User: The target is an Impact N-terminal domain-containing protein from Thermotogae, and the binder is a 77-residue minibinder.

Target sequence: MSCKKSLLEPGHFEINVRRSRFVGDGARCECEEEAKSFIKSLSQRYANADHCCWAYRISLQGREIANYSDAGEPHGSAGKPILGAIESLELTDVVVVVTRYFGGTKLGVRGLIDAYGETAAGALRAGKPALYCPGLELVVEMTYSQWNDFIRLFGEDKDYSVRKVDYSERVFASLAVQEKNIERIMGFLEDRRIFHKSGEELSFVSPVE

Starting binder sequence: MMKLIFEEGGIQVFELEENVYLSVHTDKNGKAVYYVSMQLDKDGGTILRYPNISKEDIEKMLPSIIEELHEEILKAQ

Here is the predicted structure of the unmutated complex.
């Protein structure tokens, strides 16, 4: 089982090159429908733009799909550079839209390639890349002493994350547990006879190493 | 049917039909990674990457993969 690197939040980045303005917007998407919806919403937001180019890359079971569009720019000058930025940052489950407003000075194909790539990379970095790993929800009920031992033994936002916690007579928590750590964490819980219940499968989000 | 159009440095590219290609790349771990792509000169393209599939399995899947690529283009129109 492997982690996927994607965006924590939408990213935005702009540059100006020879009076042309390039506006980049990136977002996480888990399927093509989400990517297409994002593209449509930005095309409407930037309806007065000269070009609205894009690419996305999505990991499917057993394969990855990548789509890109030059949207009226010279062939290979926009969509592929945007996709190239996604690939260079090793991201998946992302969509990037780069919108161009022509500034009256032509850039040539090399200039377009560079501008689209730079803008896409900037938007992706602004979206705060994060690791999305296979994980499981665990609902637990602990004493405060057990909870203190737990947080000392395991790294928050590395081995697990807290989805919800209620501090009352005991600690009641819903944890997201990374799949690779399930056996270790279950061992801790079982050794101490801590109440726990498995919930849904989910994606565990952690900092990029 | 498959027409080899490029071979260099552990990379082979075959033309399956007009604008549809099979590319075979050896990754850094020595495994073959397969790409099936369709490119539209004016409007962009689609690339499918199969990193964990045998040569026998990808070859059996090519007809359905090609059909999928054509269907995706029709939906985009």

Where do they meet?

Expert: The site centres on a target beta strand running from R63 to S69. The binder lays its fifth strand alongside it, with G45, I47 and R49 making backbone hydrogen bonds to target Y68, A66 and E64, respectively. From the binder's helix, E68 forms a salt bridge with target R63, while E72 sits near the similarly charged target E32.

All structures and outcomes here are computed, so each verdict reflects a predicted interface rather than a laboratory measurement. Each mutant is made from, and compared with, the best design so far, called the baseline.

User: What does G44I do?

Expert: G44I scores far below the baseline. G44, on the binder's pairing strand, only grazes target Y68 and S69, and with isoleucine the binder cannot be placed reliably. A branched side chain may be hard to accommodate in this version of the binder, though such light contacts do not establish the cause.

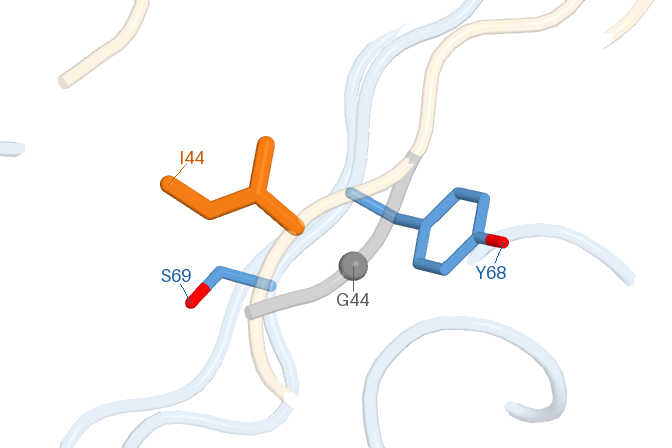
G44I beside target Y68 and S69, with the old side chain in gray, the new one in orange and target residues in blue. Each close-up shows one of several predicted models, with close polar atoms joined by dashes; the discussion ignores those that don't recur across predictions.

User: What about T46H?

Expert: This edit is predicted to be very harmful. T46, on the same binder strand, rests against target I65 and N67 and hydrogen bonds to N67, a good use of threonine's methyl and hydroxyl groups. The mutant has no dependable binding arrangement. Perhaps histidine's rigid ring cannot adjust to the same space.

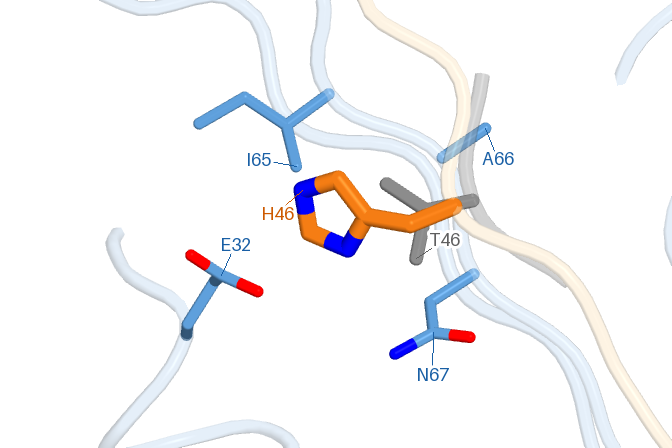
T46H with target E32, I65, A66 and N67.

User: How does Y50A fare?

Expert: Y50A ranks much worse. At the end of the binder's pairing strand, Y50 lies against target R63 and hydrogen bonds to it. Tyrosine suits an arginine neighbour because it offers both a flat ring and a polar tip. Alanine has neither, which may be why the modelled complex becomes uncertain.

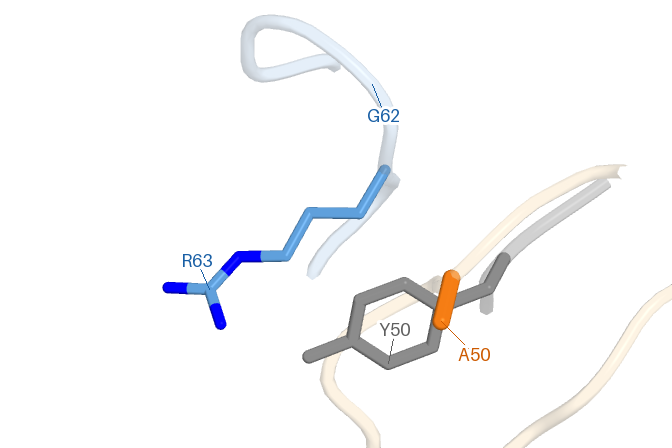
Y50A, laid onto the baseline's pose, with target G62 and R63.

User: And Q39L?

Expert: Q39L is predicted to be harmless, ranking about level with the baseline, and is not carried forward. Q39, on the binder's fourth strand, just brushes target Y68 and K80, and leucine brushes only Y68. The position seems too peripheral for this swap from polar to nonpolar to matter.

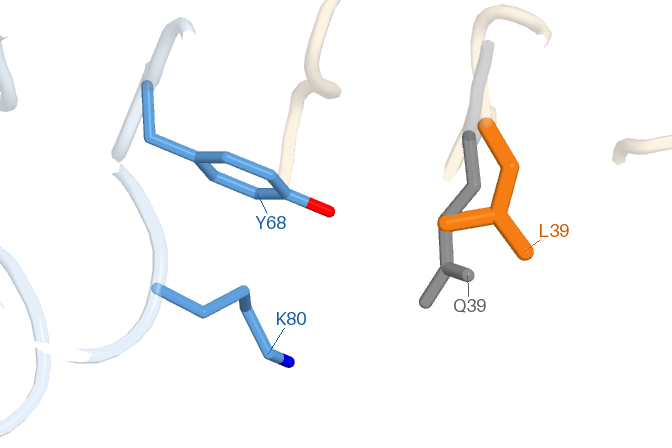
Q39L with target Y68 and K80.

User: What happens with T46S?

Expert: The T46S mutant scores below the baseline. Serine keeps a hydroxyl and the hydrogen bond to target N67, but the packing against target I65 and N67 goes with the missing methyl group. The likely cost is giving up that contact surface with nothing in return.

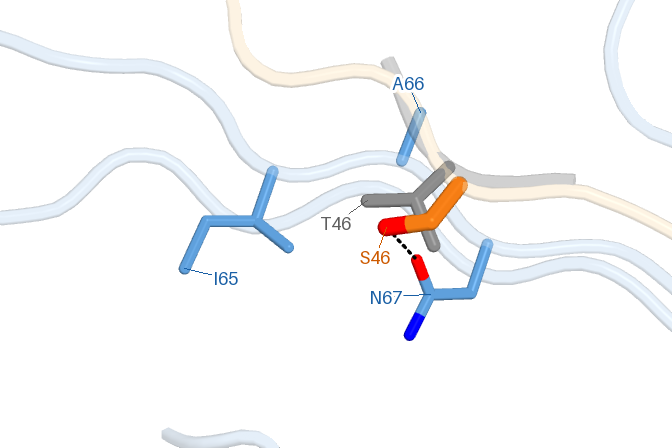
T46S with target I65, A66 and N67.

User: Where does G45L rank?

Expert: It ranks far worse than the baseline. The binder's G45 pairs with target Y68 through a backbone hydrogen bond. Leucine could in principle make the same bond, yet the prediction no longer settles on a position for the binder. Glycine has no side chain to accommodate, so a bulky replacement may crowd the meeting of the two strands.

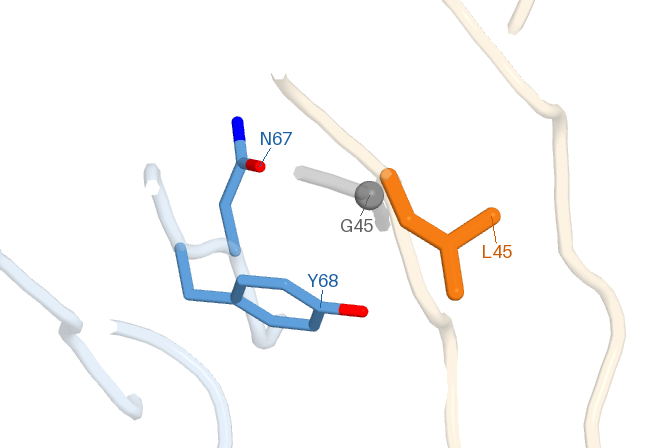
G45L with target N67 and Y68.

User: How does G44V compare with the baseline?

Expert: G44V ranks worse. Valine skims target Y68 and S69 much as glycine does, so the added bulk buys no real packing there. Elsewhere, binder E72 comes to rest against target I65. These contacts do not explain the decline.

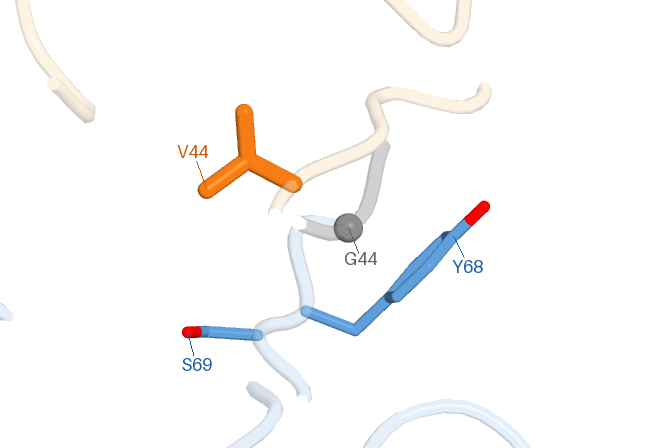
G44V with target Y68 and S69.

User: What is the effect of R49M?

Expert: R49M is predicted to be strongly harmful. R49, on the binder's pairing strand, engages target E64 through a backbone hydrogen bond, packing and a salt bridge, although it also lies near the positive target R57. Methionine is long and flexible but uncharged, and the mutant's placement is unreliable. Losing the salt bridge plausibly outweighs any relief from repulsion by R57.

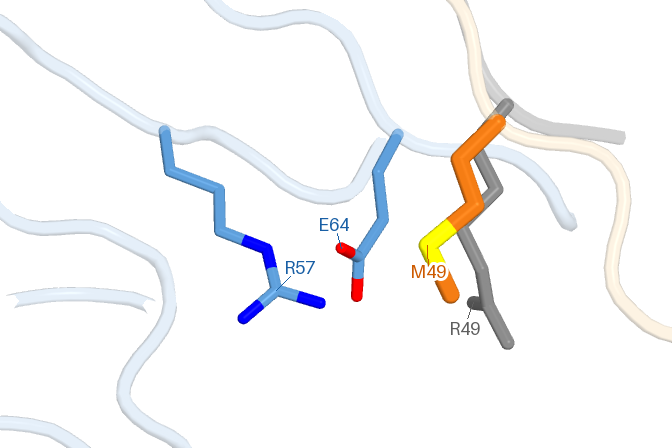
R49M with target R57 and E64.

User: How about I47A?

Expert: I47A scores far below the baseline. In the middle of the binder's pairing strand, I47 makes a backbone hydrogen bond to target A66, and with alanine no trustworthy complex emerges. That bond needs no particular side chain, so it does not account for the loss. Isoleucine favours beta structure more than alanine does and may help hold the strand in shape.

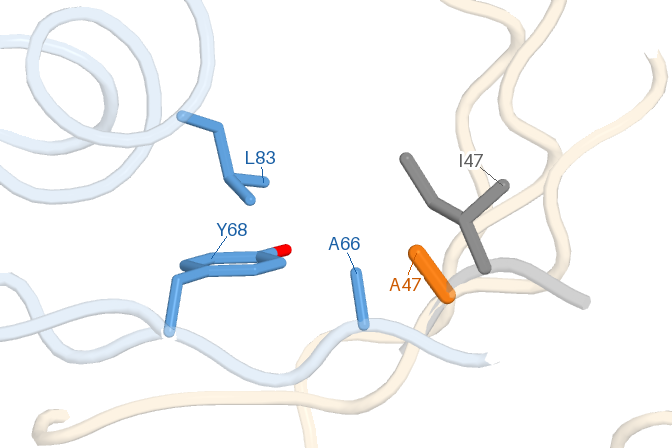
I47A with target A66, Y68 and L83.

User: And I47R, at the same position?

Expert: This mutant ranks worse than the baseline. Arginine retains the backbone bond to target A66 and adds a salt bridge to target E87, so the contacts alone would not suggest a drop. One reading, consistent with the alanine result, is that the position prefers a branched, nonpolar side chain, and a new charge pair does not make up for its loss.

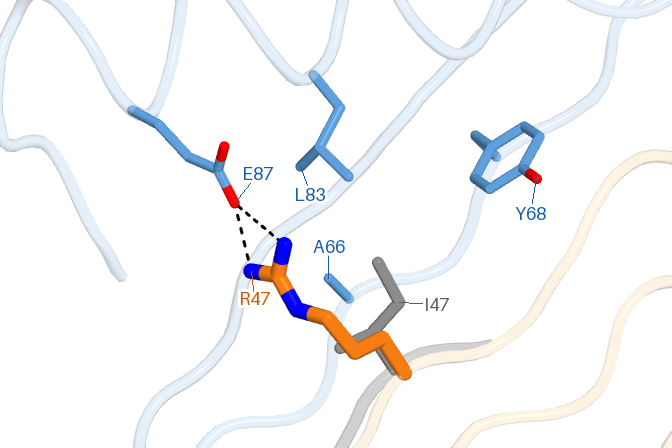
I47R with target A66, Y68, L83 and E87.

User: What does Y50K do?

Expert: Y50K is predicted to be very harmful. The tyrosine that rests on target R63 and hydrogen bonds to it gives way to lysine, and the binder's position becomes doubtful. Lysine would bring a positive charge close to that arginine. Since uncharged alanine also does badly, though, the missing ring and hydroxyl are the likelier shared cause.

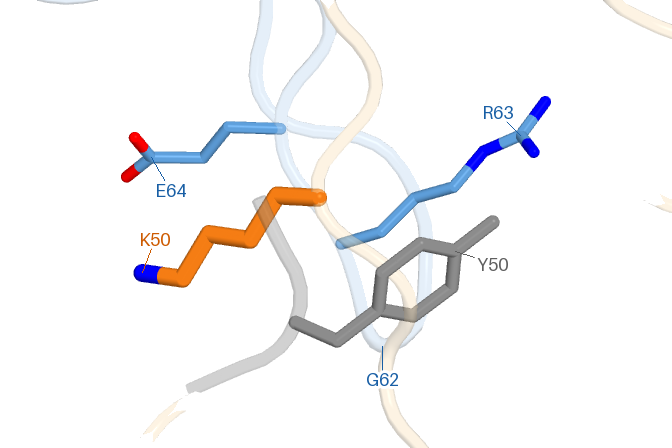
Y50K, laid onto the baseline's pose, with target G62, R63 and E64.

User: How does R49A turn out?

Expert: It ranks much worse. Alanine has neither the charge for arginine's salt bridge to target E64 nor the length to lie along that residue, and the prediction finds no convincing fit. Together with the methionine mutant, this suggests that the positive charge at binder position 49 matters.

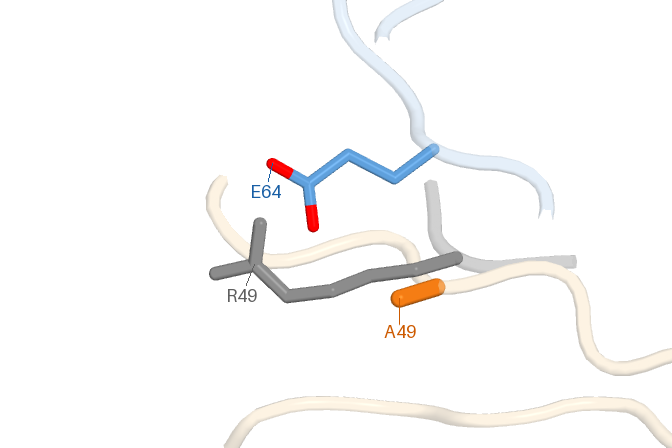
R49A with target E64.

User: What about its neighbour, with L48A?

Expert: L48A scores far below the baseline. The binder's L48 sits against target I65, a nonpolar pairing across the two strands that shields both side chains from water. With alanine, the way the chains meet is uncertain. A lone methyl group is probably too short to cover I65.

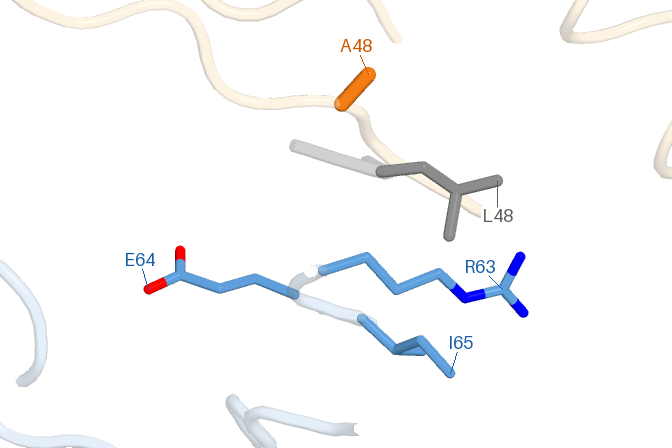
L48A with target R63, E64 and I65.

User: What happens with P51Q?

Expert: The edit is predicted to be harmful. P51, in the binder loop just after the pairing strand, lightly touches target G62 and R63, whereas glutamine makes no consistent contact with the target. Binder I47 gains packing against target Y68, and binder E72 against target I65, but the mutant still falls short. Proline restricts the backbone, so its value may lie in shaping the exit from the strand.

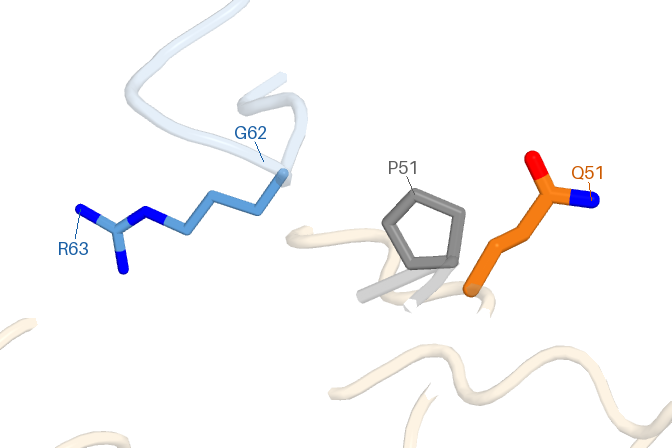
P51Q with target G62 and R63.

User: How does T46R fare?

Expert: T46R scores far above the baseline and is carried forward as the new one. Like threonine, arginine rests against target N67 and hydrogen bonds to it. It gives up the packing on target I65 but reaches E32, on a target helix, to form a salt bridge. That attraction appears to outweigh both the lost packing and the nearness of the positive target R63. Serine and histidine lack this combination of reach, flexibility and dependable charge.

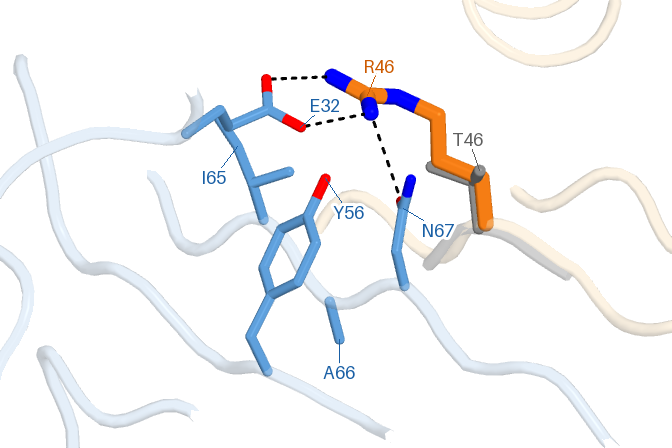
T46R with target E32, Y56, I65, A66 and N67.

User: On that baseline, what does R49E do?

Expert: R49E ranks far worse. Glutamate keeps the backbone bond and packing with target E64, but trades the salt bridge to E64 for one to target R57. Elsewhere, binder R46 is no longer close to target R63, and binder E72 loses a salt bridge it makes to target K36 in this baseline. The two possible partners for position 49 seem not to be interchangeable: methionine, alanine and glutamate all remove the charge pairing with E64, and all score poorly.

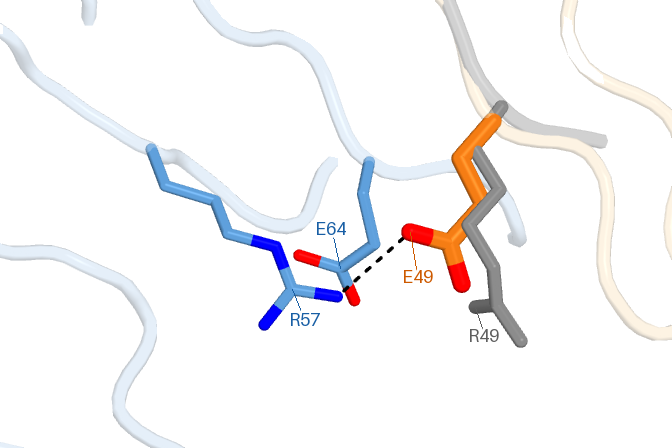
R49E with target R57 and E64.

User: What does G44I do with R46 in place?

Expert: Here G44I is predicted to be helpful, and the mutant becomes the baseline. Where glycine only grazes target Y68 and S69, isoleucine settles against target W54 and S69, and tryptophan's broad ring is a natural partner for a nonpolar side chain. Next door, binder D43 gains a hydrogen bond to the backbone of target G72, while binder E72 loses its salt bridge to target K36.

The same edit is very harmful in the starting design, and the only difference is T46R. Arginine may anchor the strand well enough for isoleucine to find a useful position.

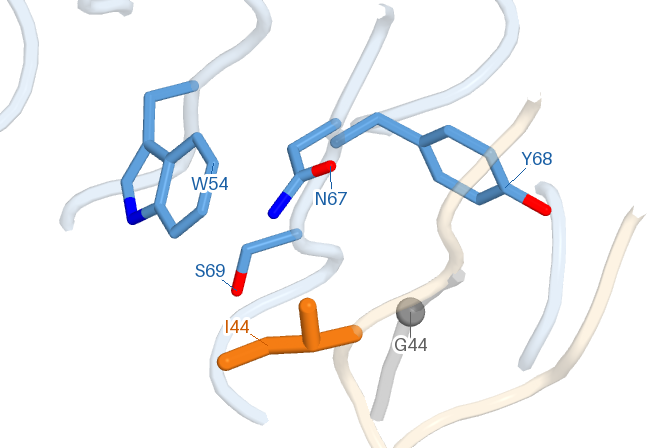
G44I in the binder carrying R46, with target W54, N67, Y68 and S69.

User: And G45Y?

Expert: G45Y scores below the baseline and is not kept. Tyrosine preserves the backbone bond to target Y68, adds packing against target Y68 and H75, and hydrogen bonds to H75. However, binder I44 loses its packing against target S69. As with leucine, bulk at position 45 may disturb the close fit of the strands, here at a cost that the added contacts do not repay.

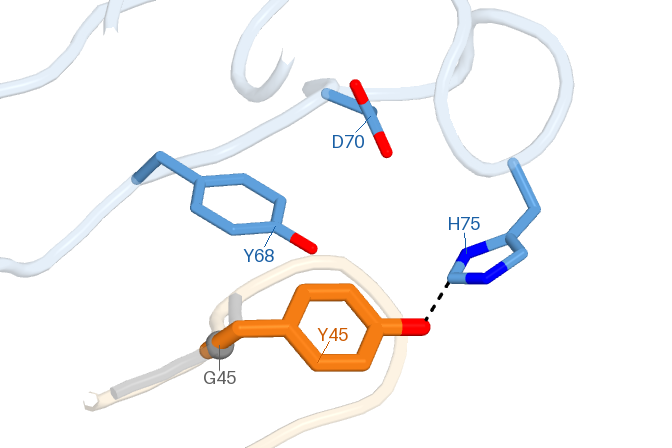
G45Y with target Y68, D70 and H75.

User: Which design ranks best overall?

Expert: The binder carrying T46R and G44I ranks best. It scores far above the starting design, and its interface is predicted with confidence.

Final binder sequence: MMKLIFEEGGIQVFELEENVYLSVHTDKNGKAVYYVSMQLDKDIGRILRYPNISKEDIEKMLPSIIEELHEEILKAQ

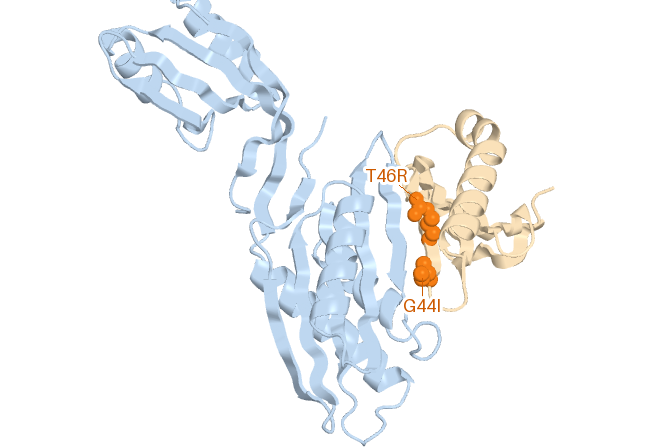
The whole final complex, with the target in pale blue, the binder in pale orange and the changed side chains, I44 and R46, as orange spheres.

User: What does this target want from a binder?

Expert: The predictions favour a binder strand that pairs with the target's backbone at E64, A66 and Y68, extended in the final design by binder D43 meeting the target loop from D70 to G72. Along that strand, they favour arginine at 46 to reach target E32 while holding N67, and arginine at 49 for target E64. Leucine at 48 covers target I65, and tyrosine at 50 offers a ring and a hydrogen bond to target R63. Isoleucine is preferred at 47, where it ends up against target Y68, and at 44, against target W54, though the latter helps only in the design with R46. Glycine at 45 and proline at 51 are best kept, probably for the shape they allow.

The predictions argue against bulk at 45, serine or histidine at 46, arginine at 47, removing or reversing the charge at 49, lysine at 50, and trimming any of positions 47 to 50 to alanine. Extra contacts do not guarantee a better rank, and an edit's predicted value can depend on the residues around it.